# Shaping an antibody Fv against a Spo0A homolog

The starting design is an antibody Fv whose heavy chain (HC) and light chain (LC) sit across neighbouring loops, helices and a strand of the target, a stage 0 sporulation protein A homolog. Nothing here is measured in a lab: every structure and every effect is a computer prediction.

Starting design: VH: QVQLVQSGAEVKKPGASVKVSCKGSGYNFANNLVHWVRQAPGQRLEWIGEIFPKKDDAKYNQKFKGRVTLTVDISASTAYMELSSLRSEDTAVYYCARSSIRGRLDIWGQGTLVTVSS VL: DVVMTQSPLSLPVTPGEPASISCRSSQSSPWYLRFRGINWYLQKPGQSPQLLIYGLSNRYSGVPDRFSGSGSGTDFTLKISRVEAEDVGVYYCMQGVKGRITFGQGTKVEIK

Target: MARILICDDSNLSRGNLKKILTTKGHEIVGEAVNGEEACKKYSELKPELVTMDITMPKMDGIAALKKIIQENPRAKVIMISALGQAPKILEAINSGAKSYVTKPFDANKVLSAVDEVLKA

Computed backbone of the complex, before any changes:
Amino acid sequence: MARILICDDSNLSRGNLKKILTTKGHEIVGEAVNGEEACKKYSELKPELVTMDITMPKMDGIAALKKIIQENPRAKVIMISALGQAPKILEAINSGAKSYVTKPFDANKVLSAVDEVLKA
Amino acid sequence: QVQLVQSGAEVKKPGASVKVSCKGSGYNFANNLVHWVRQAPGQRLEWIGEIFPKKDDAKYNQKFKGRVTLTVDISASTAYMELSSLRSEDTAVYYCARSSIRGRLDIWGQGTLVTVSS
Amino acid sequence: DVVMTQSPLSLPVTPGEPASISCRSSQSSPWYLRFRGINWYLQKPGQSPQLLIYGLSNRYSGVPDRFSGSGSGTDFTLKISRVEAEDVGVYYCMQGVKGRITFGQGTKVEIK
């Protein structure tokens, strides 16, 4: 069971992901709706894991990922992507993301990705 | 420029200890991992461990656990590796290396030759 | 631990010709983690190792485009399209995703 920060500008996507994670007993310690807010809350809340949507206003998820990794090279970040974002997924992995999950969410795939990243 | 500068060569007898220093400059020392890797003559590179300076948190290759201690002095931007109970098999060049993402050792020190002989 | 096994261990080459170095990991990882954790280093004679390729196929800053990395499953390859005299040295593959960091045995590339 882990302390998780969810970063996504979509209320629906955050709600769906929160439901999946809390059902398995993970604690959602915060939510962010853009990359700037994600970086601030990462520093404040010190989550064990972050889910980070790629497309967000102000600062996108890849830029936020890079700042979080600069702060903590061991940060555990799972990227959330839409279909057709394979180049962005690879950029994120090369920038230190640990895994990715595509929308629409499959609960088993989300939970498997989270479990695998937390063990690493 | 980003660089790591290590302390000079050491000659030690079996049973002694050695402490190698690694000074980083040109980057945010506290926020980057420092890895230690050694290379015995004619052998492959061997990872000893890593330390995250900001948290003073070290991880070790279990082969060396109990004989190696990794420490840092953030104010001096310096990492240290101390290896105790030296054996002739510990004769090697010892390197420090920086990474901002674990497993990507992009800047290496010049190496420190440690010779263990009776 | 993940064991990295290189072949060949010695690779004499003629300048201007291609060279290829293989590396096999003892454990599989999901494809996207190989992009983060499979790296190649060159240690030129008398020098410290230097990063060539990170994340399977990305050239580090300043690395010539004659170097390329690839792989699938547990099998990885470093290619030099046209070997130059400055490319001599020992090449190491490395993984840093699972467990402790482990290096291959090294492949010594030298001019025939």

Numbering runs sequentially along each chain rather than by an antibody scheme. Binder residues carry HC or LC; all others are the target's.

The heavy chain covers the loop holding Pro73 and Arg74, with HC Glu50 and HC Asp57 forming salt bridges to the arginine. The light chain's CDR-L1 lies across Leu90, Ile93 and the strand at Ser99 and Tyr100. Each variant is compared with the parent, the best design so far.

## 1. HC I101G and LC R36G

Q: HC Ile101 rests on Ile69, Ser95 and Gly96, and LC Arg36 on Ile93, Gly96 and the similarly charged Lys98. Can you tell whether two glycines improve or worsen predicted binding?

A: They worsen it greatly, and the parent stays. No reliable pose emerges. Glycine removes both side chains and loosens the backbone, probably outweighing any relief of charge repulsion.

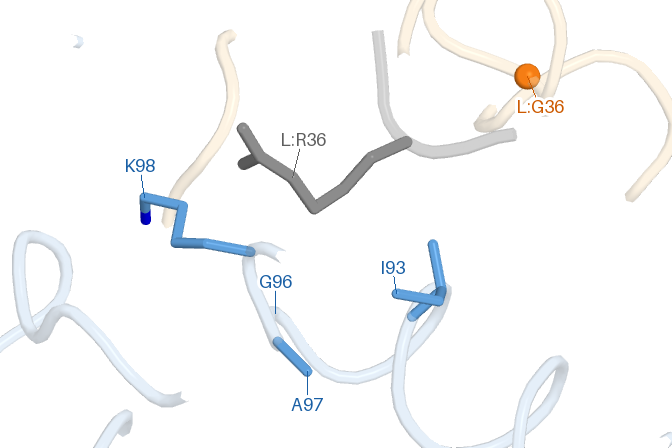
LC R36G laid onto the parent's pose near Ile93, Gly96, Ala97 and Lys98, with the old side chain gray, the new residue orange and the target blue. In every panel, a dashed line is a polar contact in that particular model; a bond that most other predictions lack is treated as absent in the text.

## 2. HC F52Y, HC S100M and LC L33E

Q: HC Phe52 lies against Asn72 and Pro73, HC Ser100 grazes Ile69 and Pro73, and LC Leu33 brushes Lys98. Briefly: these swaps and predicted binding?

A: They impair it severely and are dropped. The complex is too uncertain for contacts to explain why, though the added hydroxyl or longer methionine may fit poorly near Pro73.

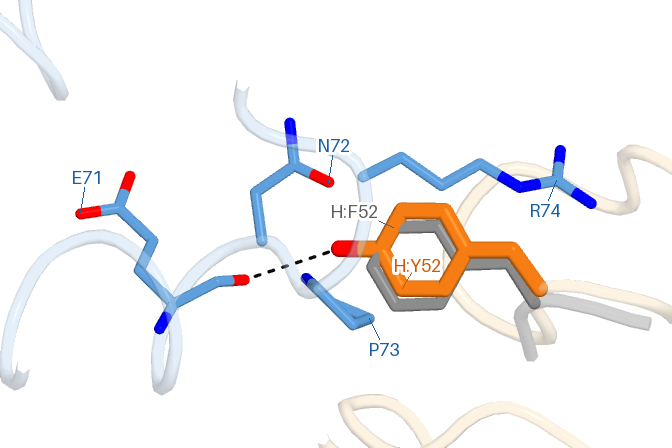
HC F52Y beside target Glu71, Asn72, Pro73 and Arg74.

## 3. HC N31T, HC R102A and LC F35A

Q: HC Asn31 hydrogen-bonds to the Gln70 backbone, HC Arg102 skims Pro73, and LC Phe35 leans on Leu90. Do these swaps impair binding?

A: No, predicted binding improves, and this variant becomes the parent. The new residues touch only lightly, and HC Ile101 loses Gly96. However, HC Phe52 gains contact with Arg74, while LC Trp31 reaches Ile89 and hydrogen-bonds to Tyr100. Smaller side chains may let these aromatics settle closer.

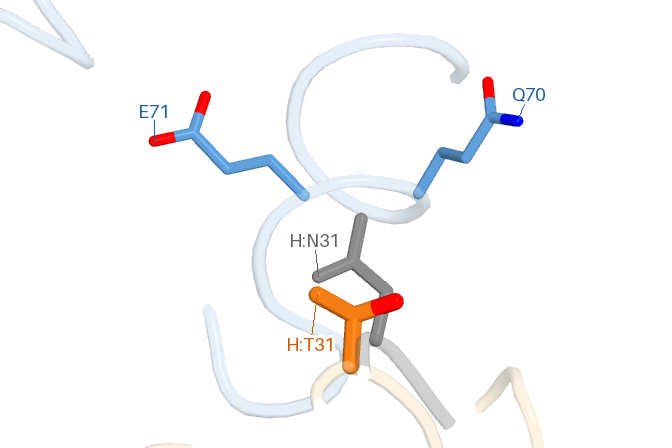
HC N31T beside target Gln70 and Glu71.

## 4. HC K55E and LC A35Q

Q: HC Lys55, in CDR-H2, has no lasting contact, and LC Ala35 grazes Leu90, Ile93 and Asn94. Will these swaps let the binder engage more strongly?

A: Yes, more strongly in the prediction, and both carry forward. LC Gln35 rests on Leu90 and Ile93 and hydrogen-bonds to Asn94, plausibly suiting this partly greasy, partly polar helix. HC Glu55 makes no steady contact, but its charge could also contribute.

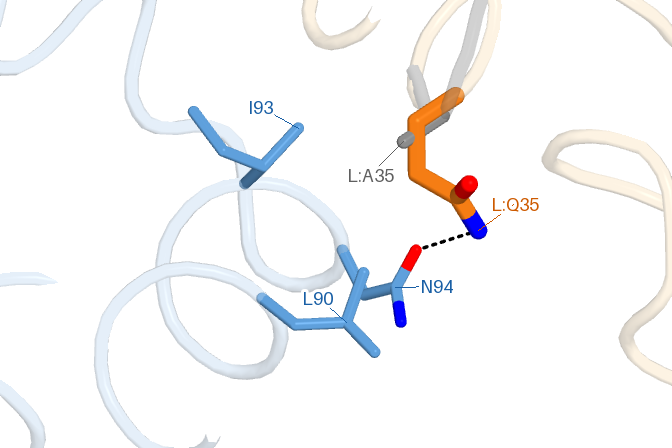
LC A35Q beside target Leu90, Ile93 and Asn94.

## 5. HC E55Y, HC S100M, HC A102P and LC S29F

Q: HC Glu55 and LC Ser29 lack steady contacts. HC Ser100 brushes Ile69 and Pro73, and HC Ala102 brushes Pro73 and Lys98. Do these swaps improve or worsen predicted binding?

A: They worsen it, so the parent stands. HC Pro102 presses on Pro73 and LC Trp31 gains Leu90, but the other new residues add little, and LC Asn58 loses its hydrogen bond to Asn94. The extra packing may not repay that loss.

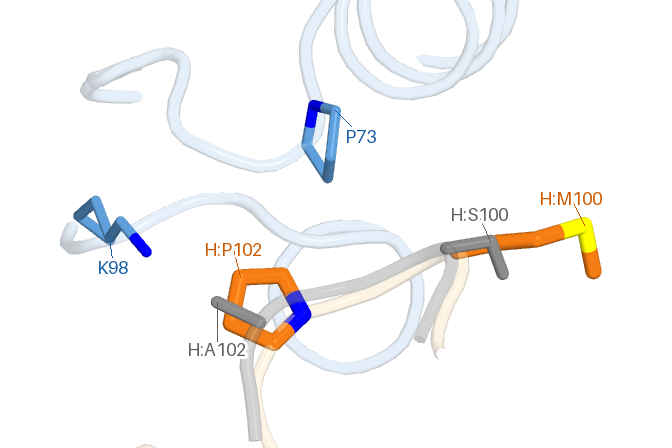
HC A102P and HC S100M with target Pro73 and Lys98.

## 6. HC R104T and LC N58T

Q: HC Arg104, in CDR-H3, hydrogen-bonds to the backbone of Asn94, and LC Asn58, in CDR-L2, bonds to the same residue. In short: two threonines and modelled binding?

A: They impair it, and neither is kept. Both hydrogen bonds disappear, and HC Ile101 slips off Ser95. Threonine is polar but probably lacks the reach.

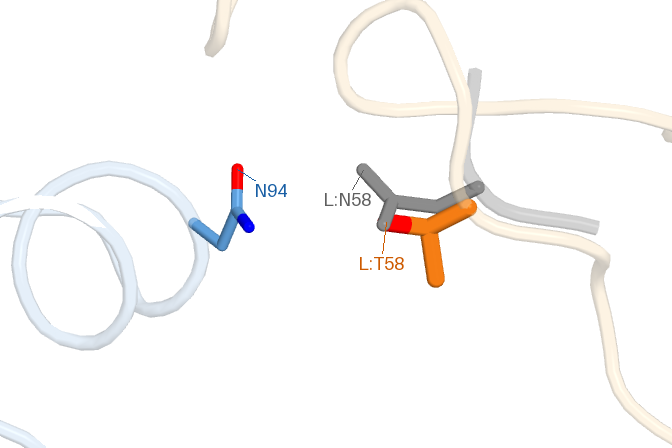
LC N58T beside target Asn94.

## 7. HC F52E, HC K59Q and LC W31I

Q: HC Phe52 covers Asn72, Pro73 and Arg74, HC Lys59 meets Arg74 despite their like charges, and LC Trp31 lies on Ile89 and Tyr100. Do these swaps impair binding?

A: Yes, predicted binding is badly impaired, and the parent remains. There is no dependable pose. The charge changes look complementary to Arg74, but removing two broad aromatic surfaces likely costs much more.

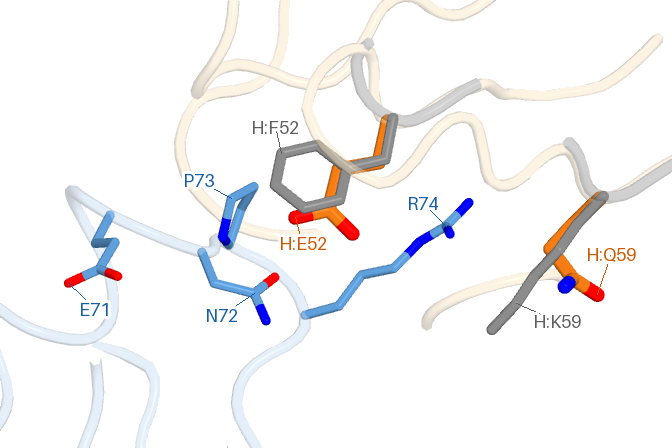
HC F52E and HC K59Q laid onto the parent's pose beside target Glu71 through Arg74.

## 8. HC I101N and LC Y32N

Q: HC Ile101 sits on Ser95. LC Tyr32 spans Ile93, Lys98, Ser99 and Tyr100 and hydrogen-bonds to Glu116. Will asparagines let the binder engage more strongly?

A: No, it is predicted to engage far less strongly, and the variant is discarded. HC Asn101 only skims Ile69 and Ser95, while LC Asn32 offers just a hydrogen bond to Ser99. Small amides apparently cannot replace the lost packing.

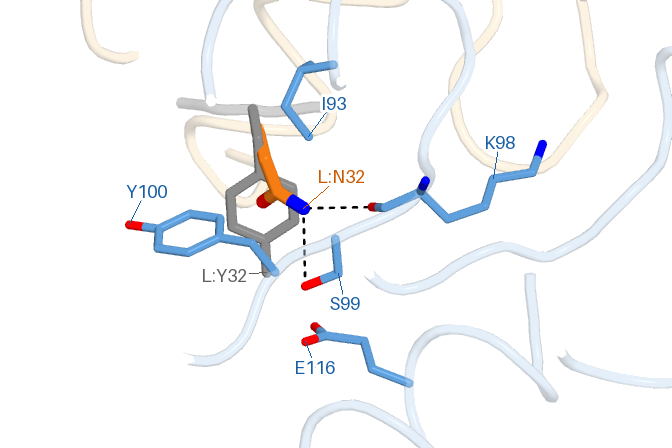
LC Y32N among target Ile93, Lys98, Ser99, Tyr100 and Glu116.

## 9. HC N32V and HC F52H

Q: HC Asn32, in CDR-H1, lightly touches Pro73, and HC Phe52 covers Asn72 through Arg74. Can you say whether this pair improves or worsens predicted binding?

A: It worsens it sharply and is not kept. With no trustworthy pose, the cause is unclear. Histidine keeps a ring, but a smaller, more polar one that may suit the proline less well.

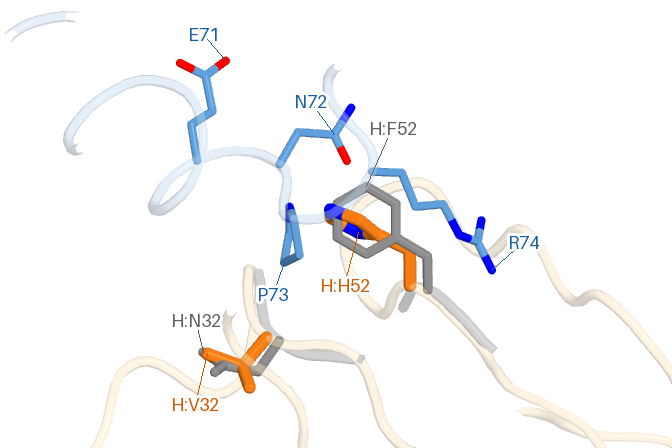
HC F52H and HC N32V near target Glu71 through Arg74.

## 10. HC T31N, HC F52Y and HC S100M

Q: HC Thr31 now rests on Glu71, HC Phe52 covers Asn72 through Arg74, and HC Ser100 grazes Ile69 and Pro73. Briefly: these swaps and computed binding?

A: They impair it greatly, so the parent holds. HC Tyr52 keeps the ring's contacts, but HC Asn31 and HC Met100 touch only faintly. HC Lys54 loses a salt bridge to Glu71, and LC Asn58 its bond to Asn94. Losses on both chains suggest a shift in how the binder sits.

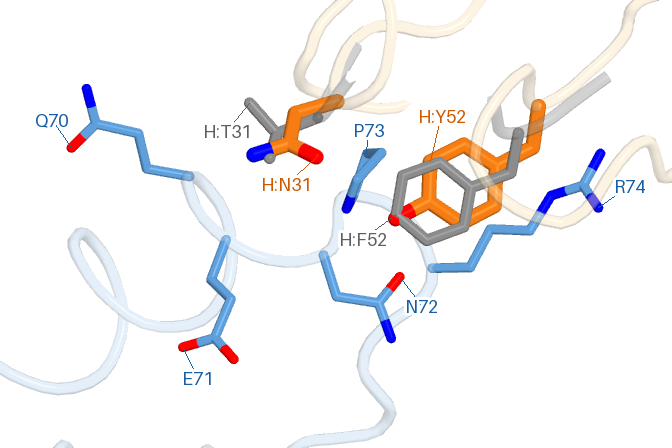
HC F52Y and HC T31N along target Gln70 through Arg74.

## 11. HC R104L and LC Q35L

Q: HC Arg104 and LC Gln35 both hydrogen-bond to Asn94, and the glutamine also lies on Leu90 and Ile93. Do leucines here impair binding?

A: Yes, predicted binding is impaired, and both are dropped. HC Leu104 finds no steady partner and LC Leu35 merely brushes the helix, although HC Ala102 gains a backbone hydrogen bond with Pro73. Leucine side chains cannot hydrogen-bond to Asn94, a likely cause.

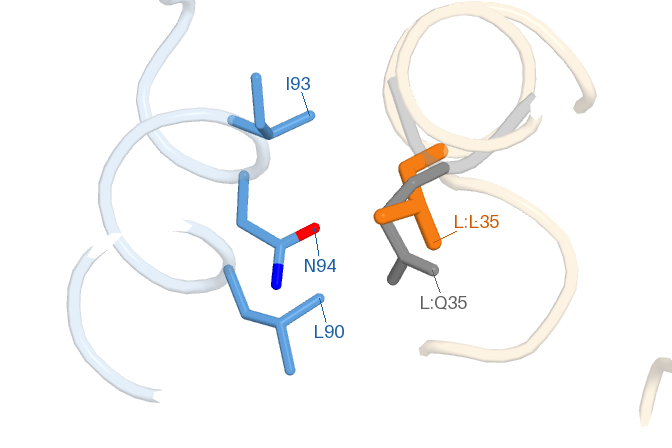
LC Q35L beside target Leu90, Ile93 and Asn94.

## 12. HC S100I, HC A102R and LC Q35G

Q: HC Ser100 skims Ile69 and Pro73, HC Ala102 skims Pro73 and Lys98, and LC Gln35 holds Leu90, Ile93 and Asn94. Will these swaps let the binder engage more strongly?

A: No, less strongly as modelled, leaving the parent in place. HC Ile100 settles on Ile69, HC Arg104 on Asn94 and LC Tyr32 on Glu116. Yet HC Arg102 and LC Gly35 make no lasting contact, and LC Tyr32 leaves Ile93. A looser hold around Ile93 may outweigh the gains.

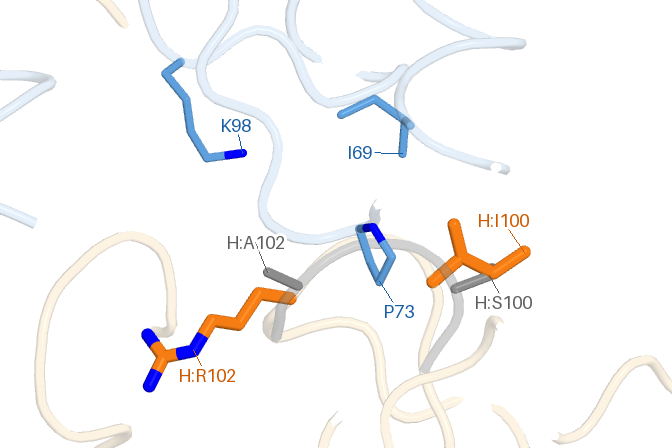
HC S100I and HC A102R with target Ile69, Pro73 and Lys98.

## 13. LC L33Q, LC Q35A and LC R100P

Q: LC Leu33 grazes Lys98 and Glu116, LC Gln35 holds Leu90, Ile93 and Asn94, and LC Arg100, in CDR-L3, has no steady contact. Do these swaps improve or worsen predicted binding?

A: They improve it, giving a new parent. LC Gln33 brushes Glu116, and LC Tyr32 now presses against that glutamate. LC Ala35 gives up the Asn94 bond, so that bond is dispensable here. The contacts explain little; the proline might help by reshaping its loop.

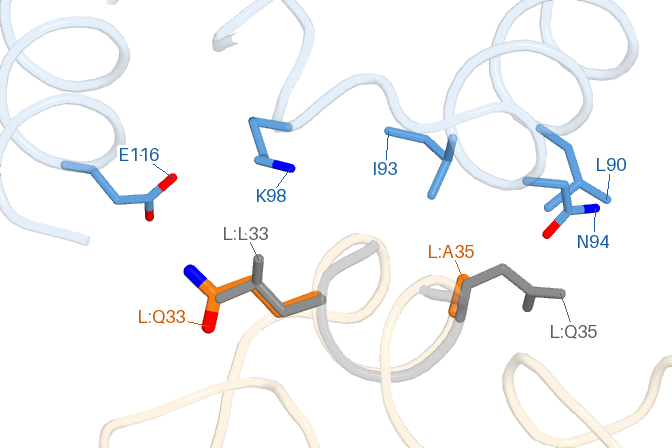
LC Q35A and LC L33Q with target Leu90, Ile93, Asn94, Lys98 and Glu116.

## 14. HC T31K, HC L33R, HC A102D and LC A35Q

Q: HC Thr31 rests on Glu71, and HC Leu33 on Pro73 and Arg74. HC Ala102 skims Pro73 and Lys98, and LC Ala35 skims Leu90, Ile93 and Asn94. In brief: these swaps and predicted binding?

A: They impair it severely, and none is kept. No reliable pose is available. One suspect is HC Arg33, which would replace nonpolar packing with a positive charge beside Arg74.

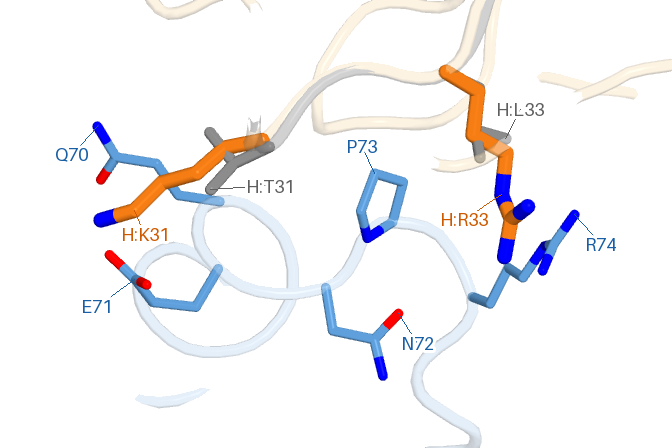
HC T31K and HC L33R laid onto the parent's pose along target Gln70 through Arg74.

## 15. HC S100K, LC G96S, LC V97I and LC G99D

Q: HC Ser100 grazes Ile69 and Pro73, while LC Gly96, LC Val97 and LC Gly99, all in CDR-L3, lack steady contacts. Do these swaps impair binding?

A: No, predicted binding improves, and the variant becomes the parent. Its contacts are essentially unchanged and do not explain the gain. Replacing flexible glycines may steady CDR-L3, but no swap is tested alone.

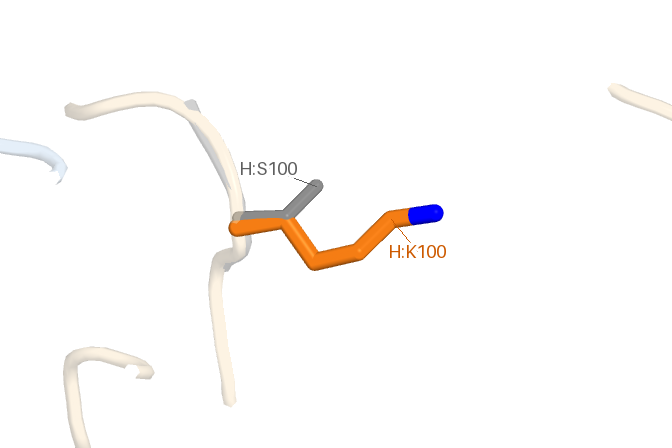
HC S100K, with no target residue near enough to be drawn.

## 16. HC F52Q and LC A35L

Q: HC Phe52 lies on Asn72 and Pro73, and LC Ala35 brushes Leu90, Ile93 and Asn94. Will these swaps let the binder engage more strongly?

A: No, far less strongly in the prediction, so the parent stays. HC Gln52 hydrogen-bonds to Asn72 and Arg74 and leans on the arginine, but stops packing against Pro73. HC Lys54 loses its Glu71 salt bridge, and LC Leu35 remains marginal, though LC Trp31 gains Leu90. New hydrogen bonds seem a poor trade for the ring.

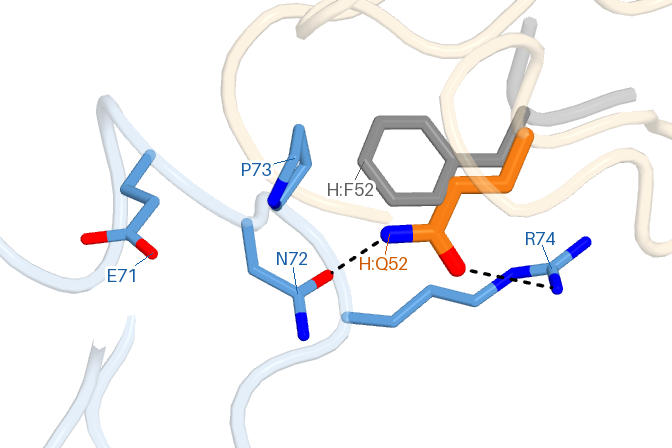
HC F52Q beside target Glu71 through Arg74.

## The resulting design

Variant 15 is the best overall, with predicted binding far better than the start's. It carries N31T, K55E, S100K and R102A on HC, and L33Q, F35A, G96S, V97I, G99D and R100P on LC.

Final design: VH: QVQLVQSGAEVKKPGASVKVSCKGSGYNFATNLVHWVRQAPGQRLEWIGEIFPKEDDAKYNQKFKGRVTLTVDISASTAYMELSSLRSEDTAVYYCARSKIAGRLDIWGQGTLVTVSS VL: DVVMTQSPLSLPVTPGEPASISCRSSQSSPWYQRARGINWYLQKPGQSPQLLIYGLSNRYSGVPDRFSGSGSGTDFTLKISRVEAEDVGVYYCMQSIKDPITFGQGTKVEIK

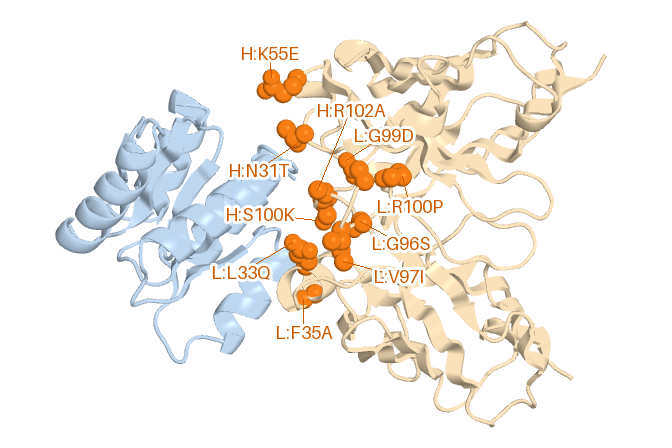
The whole final complex, with the target pale blue, the binder pale orange and side chains that differ from the start as orange spheres.

## What this target wants

Every variant combines swaps, so preferences at single positions are inferences.

From Glu71 to Arg74, the predictions favor nonpolar packing surrounded by complementary charges. HC Leu33 and HC Phe52 cover Pro73, acidic HC Glu50 and HC Asp57 pair with Arg74, and basic HC Lys54 pairs with Glu71.

On the adjoining surface, they favor large aromatics that also hydrogen-bond: LC Trp31 on Ile89 and Tyr100, and LC Tyr32 across Ile93, Ser99, Tyr100 and Glu116. In the final complex, polar LC Gln33 also bonds to Glu116. Between these patches, they favor hydrophobic HC Ile101 at Ser95 and long hydrogen-bond donors, HC Arg104 and LC Arg36, reaching the backbones of Asn94 and Lys98 respectively.

The predictions argue against replacing HC Phe52, even with tyrosine, shrinking the other anchors, or putting a positive charge at HC position 33. They favor keeping this core and tuning its edges, where LC position 35 accepts alanine or glutamine and CDR-L3 leaves room for change.